# Shaping a minibinder against pantetheine-phosphate adenylyltransferase

A phenylalanine on a helix is the lone aromatic residue of this site on an archaeal pantetheine-phosphate adenylyltransferase, an enzyme of coenzyme A biosynthesis. The site also includes a largely hydrophobic strand and a second helix bearing leucine and isoleucine side chains.

Target sequence: MRKVVALGGTFDLFHRGHRLLLSFAASLGEKLIVGVTSDRFASGKNHSVEPFETRLNNVLSFLQERHVEFELFKLDDFAGPSVSLEEGTLLATSETLGNSILINNMRRGKGLHPLEILLAPLLEAEDSYPISSSRIRKGEIDEKGCLKKERKLKSISDNIS

Starting binder, 80 residues: EKIFKAGFIAILYDSNGEVTKIIEFLPVNEDVKDPEEAKKLWLRQVETTIDQAIKKTKNESVRKALEKLKEAAKEKIESL

The predicted pose of the binder on its target:
């Protein structure tokens, strides 16, 4: 059991992939540090996102049901509190692994030991492509990763995010 | 409705930013019991996940680090 597990994300259109990732974090760590991106920081994703308070409250409600110690942080940058932690583990996906490396580079510049990085694959939808808020927003899948009835054919260039 | 469990890959760095250890976990599909088949699935998951991260990063220094990480991870897994 790790003492501290840290993860960050936008948690837009809170979906089964987010819930699985948070559940894994809770199973790995005695305390969770969860960063949720501010609206300003999230706006650089070239699409609208739900308001910060909505995204934060979904994470909060889910974690309160888990009987795990946690702290929530608003992220105005990719690093958050992880850049200064004495010790800990970063839980990353393909969407956050690059940021995890940058955090450890910044920690090295501060004379701190790099954090352990755990890498988890994204949860797949019924069609074996990752669940993402972009796909949900476009109506391809629901928040559980189930394909929508009105969906006909997948575009080659669709919703990789 | 089908749900695939996420797998875990623990990657440890030394003080110079080099990969020192890779702790492998079972792939997301728990039905795979053959060690060689599990290794092949684990290799595919690691490569796919890191390739997705490479595609998403705009930082060239980070992209180079991710490419180095991918090759180090594959080498470690193949040596198991």

All structures and outcomes described here came from computation rather than measurement.

In the starting model, the binder's first strand paired with target I117 and L119, and a binder loop covered target F24. Binder helix 1 lay against target S94, while helix 2 met target L97, G98, I101 and L102. Each variant carried one mutation in the current lead, the best binder up to that point.

## The loop beside target R108

S15->G was predicted to be beneficial and was carried forward. Both serine and glycine only grazed target R108 from this loop, but the binder shifted. Its I11 and I50 gained packing on target L119 and its F25 on target F24, while its Y13 left target P114 and its N16 lost a hydrogen bond to target R108. Glycine's backbone freedom may have allowed the rearrangement.

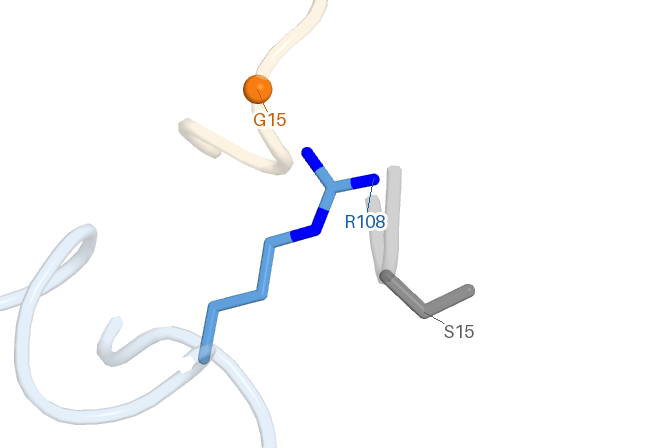
S15->G near target R108, with the old binder overlaid on the new pose, the old residue gray, the new one orange and the target blue. Here and below, any dashes link polar atoms that lie close in one sampled model; the text counts only contacts that most of the models share.

## The helices and the strand edge

In helix 1, A53->G was predicted to be deleterious. Alanine had rested against target S94 and L97, whereas glycine scarcely reached S94. Removing the methyl group probably cost both packing and helix stability.

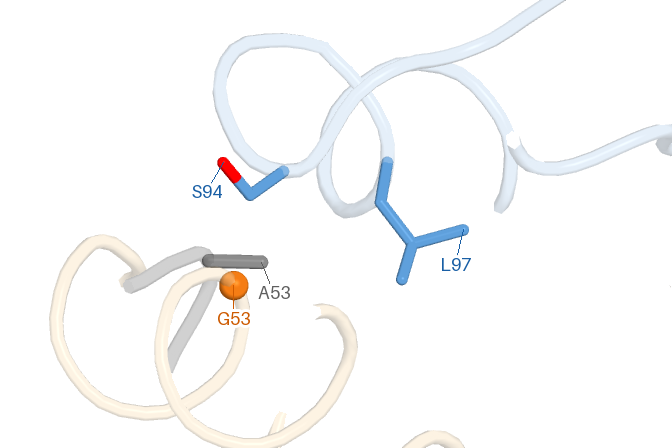
A53->G with target S94 and L97.

The prediction for E1->L, at the binder's amino terminus, was also deleterious. Glutamate had formed a salt bridge with target R16, and leucine found no lasting partner. A new salt bridge between binder E24 and target R2 apparently did not compensate.

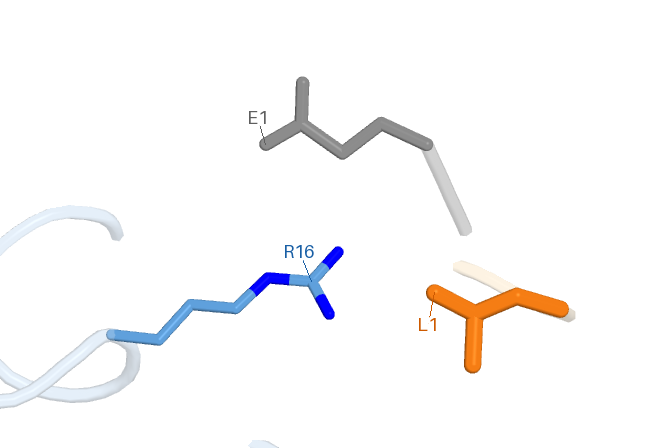
E1->L near target R16, with the old binder overlaid on the new pose.

I11->P, in the first strand, was predicted to be deleterious. Isoleucine had packed against target L119; proline made no stable contact, the binder moved, and its I50 also left L119. Proline lacks an amide hydrogen and restricts the backbone, which likely suited a pairing strand poorly.

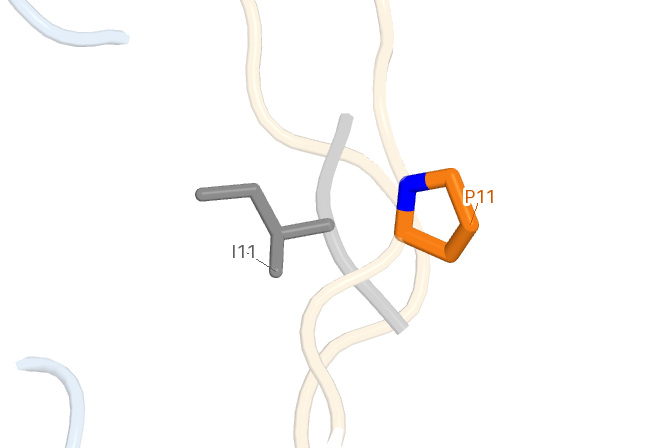
I11->P, with the old binder overlaid on the new pose.

In helix 2, V62->E was predicted to be strongly deleterious. Valine had nestled among target G98, I101 and L102, but glutamate only brushed G98. A charged group was probably a poor match for this nonpolar patch.

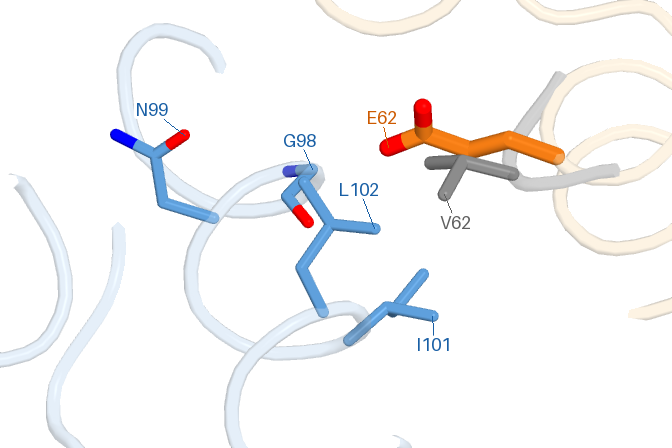
V62->E with target G98, N99, I101 and L102.

One turn along, L66->F also had a strongly deleterious predicted effect. Leucine had contacted target L97 and I101. The variant could not be placed reliably on the target, so crowding by the rigid ring remained only a possible explanation.

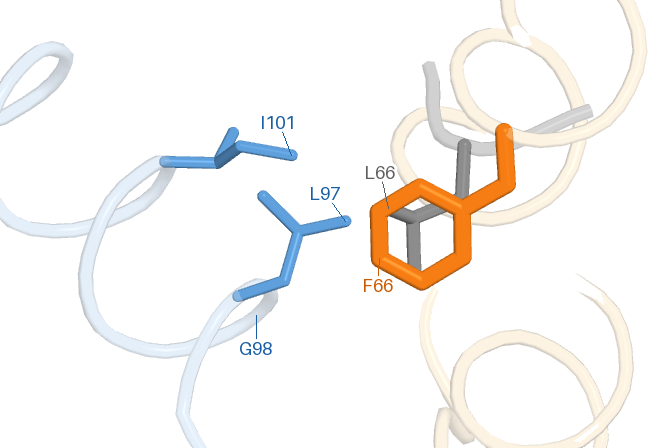
L66->F with target L97, G98 and I101.

## The rim of the site

Q52->M, in helix 1, was predicted to be neutral and was not retained. Glutamine had skimmed target S94, while methionine packed against target S94 and P130. The shifted binder gained contacts, including a salt bridge from its K56 to target E95, but its I11 left target L119 and its F25 left target F24. Gains and losses may have cancelled.

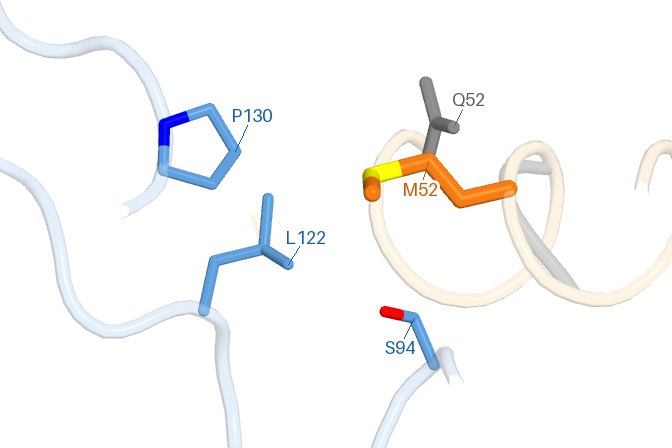
Q52->M with target S94, L122 and P130.

The loop mutation F4->I was predicted to be deleterious. Both side chains made only glancing contact around target E124. The cost may have arisen elsewhere, since binder F25 came away from target F24 and binder I50 from target L119.

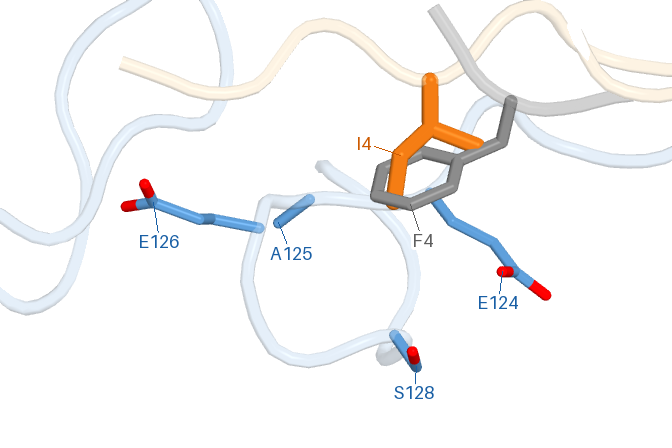
F4->I with target E124, A125, E126 and S128.

## The hydrophobic face, from target I101 to F24

L69->M, in helix 2, was predicted to be strongly beneficial, and it joined G15 in the current lead. Leucine had hardly reached target L97, whereas methionine packed against target I101, plausibly because its unbranched chain is longer and more flexible. Elsewhere, binder Y13 replaced I11 in packing on target L119, binder I23 met target F24, and the backbone of binder G15 hydrogen-bonded to target R108.

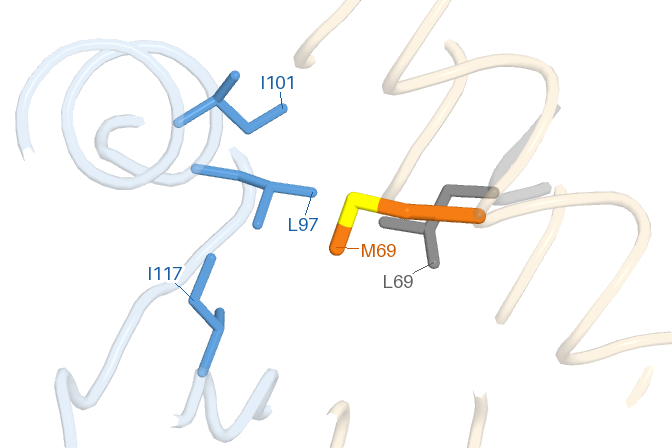
L69->M with target L97, I101 and I117.

For F25->H, the prediction was strongly deleterious. In the current lead, this loop phenylalanine lay against target L20, F24, A120 and P121. Histidine held none of these contacts, and neighbouring binder I23 and L26 lost their packing too. The smaller, more polar ring seemed unable to anchor this hydrophobic cluster.

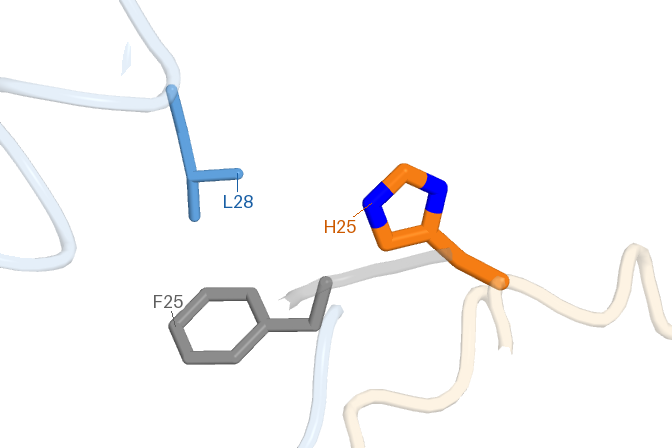
F25->H near target L28, with the old binder overlaid on the new pose.

## The paired strand and helix 1

I9->E was predicted to be strongly deleterious. This strand isoleucine had only lightly touched target L119 and P121, but in the variant's shifted pose glutamate lay near target E116. Binder A10 lost its packing on target F24 and L118, and binder I11 lost its backbone hydrogen bond to target L119. Charge repulsion and disturbed pairing may both have contributed.

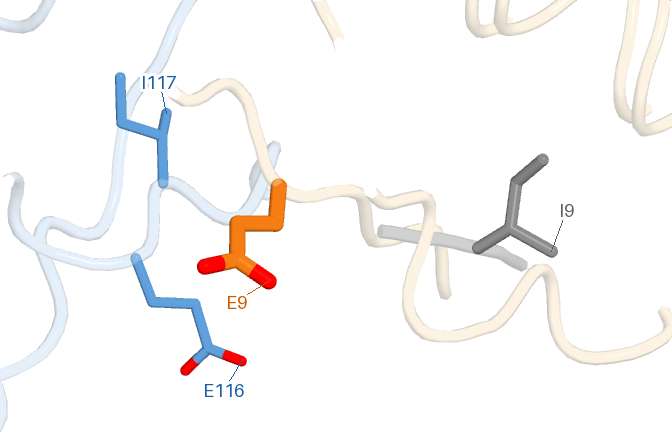
I9->E with target E116 and I117, the old binder overlaid on the new pose.

A strongly deleterious effect was likewise predicted for A53->H. Histidine kept alanine's partners, target S94 and L97, and added hydrogen bonds to the target backbone at S94, E95, L97 and G98, although binder K56 left target E95. The added contacts did not explain the outcome. Together with the glycine variant, the result suggested a space best suited to a methyl group.

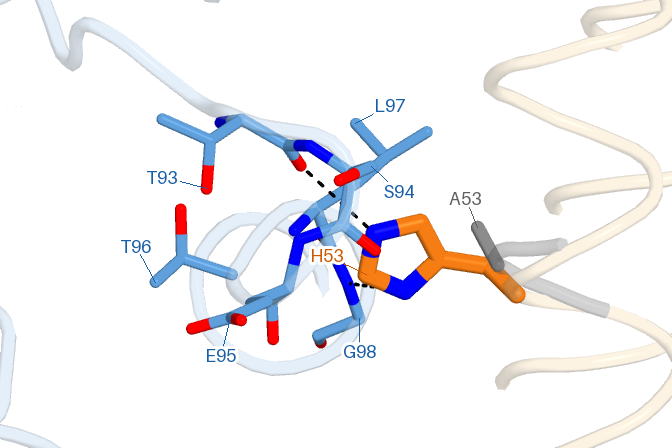
A53->H with target residues T93 through G98.

Y13->V, in the first strand, was predicted to be deleterious. Valine preserved the backbone hydrogen bond to target I117 but lost tyrosine's packing on target L119, perhaps because it was too short. Binder M69 also moved from target I101 to L97.

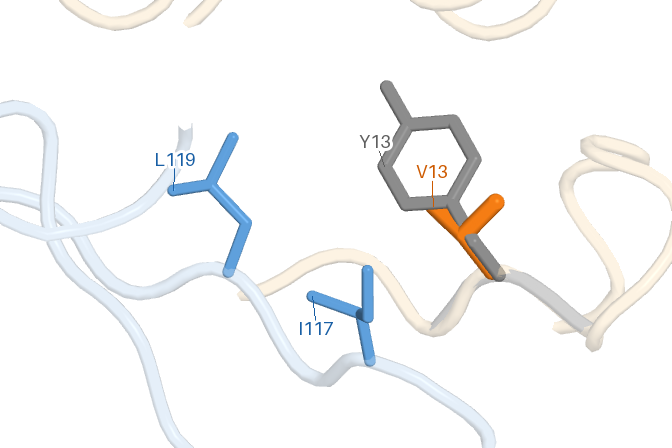
Y13->V with target I117 and L119.

In helix 1, Q45->L was predicted to be strongly deleterious. Both residues packed against target P121, so the local contact offered no explanation. The binder slid, however: its F8 replaced its A10 on target F24 and L118, and its I11 lost the backbone bond to target L119. Altered strand alignment was a plausible cause.

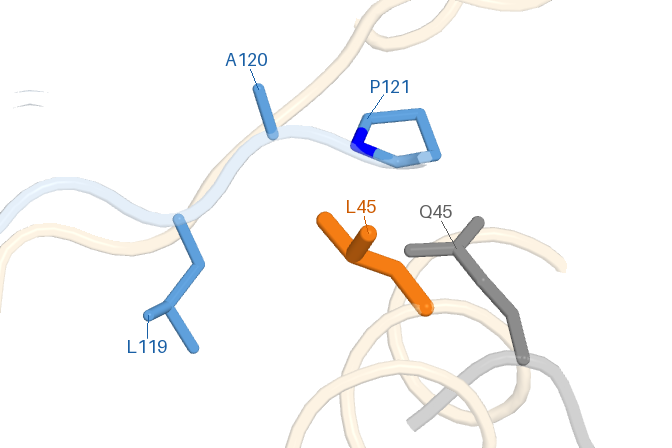
Q45->L with target L119, A120 and P121.

## Side chains over target I101 and L119

The prediction for M69->V was strongly deleterious. Valine lost methionine's contact with target I101 and found no other, while the pose shifted and binder A10, I11 and L12 each lost a target contact. With leucine and valine both faring worse than methionine, reach appeared to matter more than hydrophobicity alone.

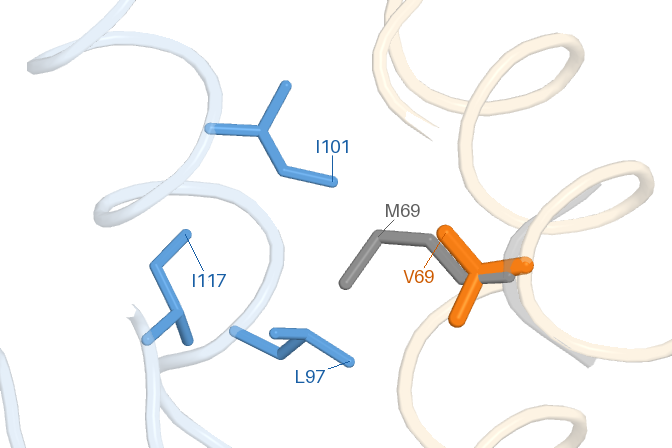
M69->V with target L97, I101 and I117.

A65->L, in helix 2, was predicted to be neutral, leaving the current lead unchanged. Alanine and leucine both rested on target I101, and binder N16 gained a hydrogen bond to target R108. The position seemed to have room for extra bulk without rewarding it.

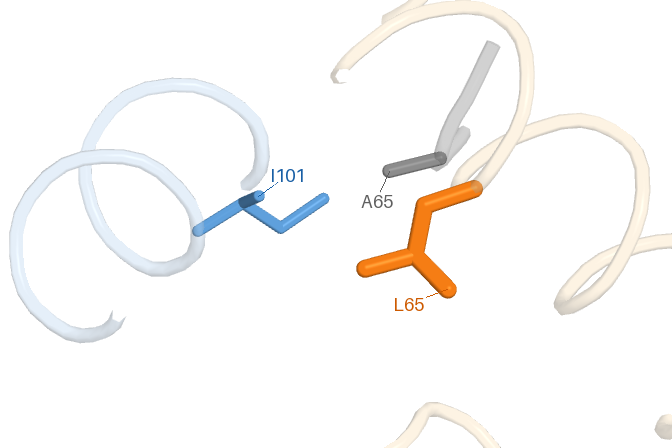
A65->L with target I101.

A neutral effect was also predicted for Y13->F, so tyrosine stayed. Phenylalanine kept both the backbone bond to target I117 and the packing on target L119. Set beside the valine variant, this suggested that the ring mattered and the hydroxyl was dispensable.

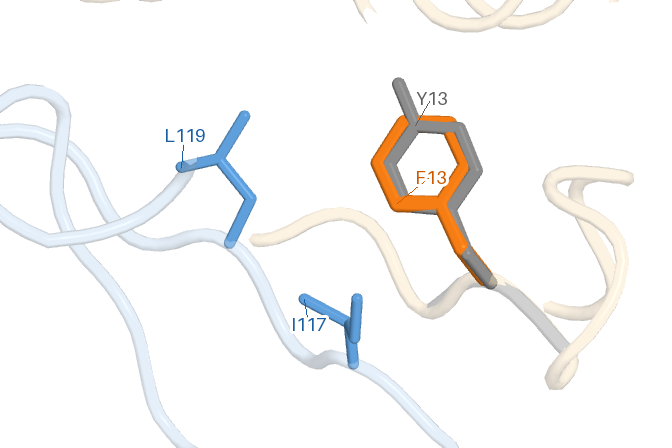
Y13->F with target I117 and L119.

## The whole interface

The best design combined S15->G and L69->M, which together were predicted to be strongly beneficial relative to the start.

Final sequence: EKIFKAGFIAILYDGNGEVTKIIEFLPVNEDVKDPEEAKKLWLRQVETTIDQAIKKTKNESVRKALEKMKEAAKEKIESL

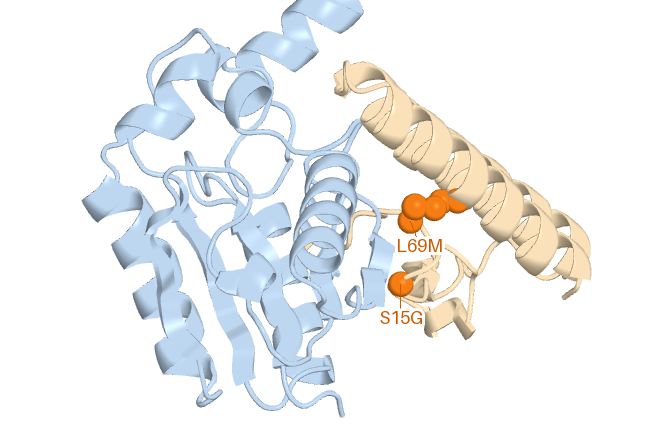
The final complex, with the target pale blue, the binder pale orange and the mutated positions as orange spheres.

In this confidently modelled complex, binder I11 and Y13 paired with target L119 and I117, roles first held by binder I9 and I11. The predictions favored preserving that pairing, with an aromatic ring at binder position 13 and glycine at 15. They also favored two hydrophobic anchors: binder F25 against the patch around target F24, and binder V62, L66 and the long, flexible M69 around target I101. Elsewhere on the binder, they favored keeping a small alanine at 53, glutamine at 45, phenylalanine at 4 and glutamate at 1, while positions 52 and 65 tolerated the nonpolar replacements tried.

The predictions disfavored negative charge at binder positions 9 and 62, proline in the pairing strand, a polar ring at 25, bulky rings at 53 and 66, and shorter side chains at 13, 53 and 69.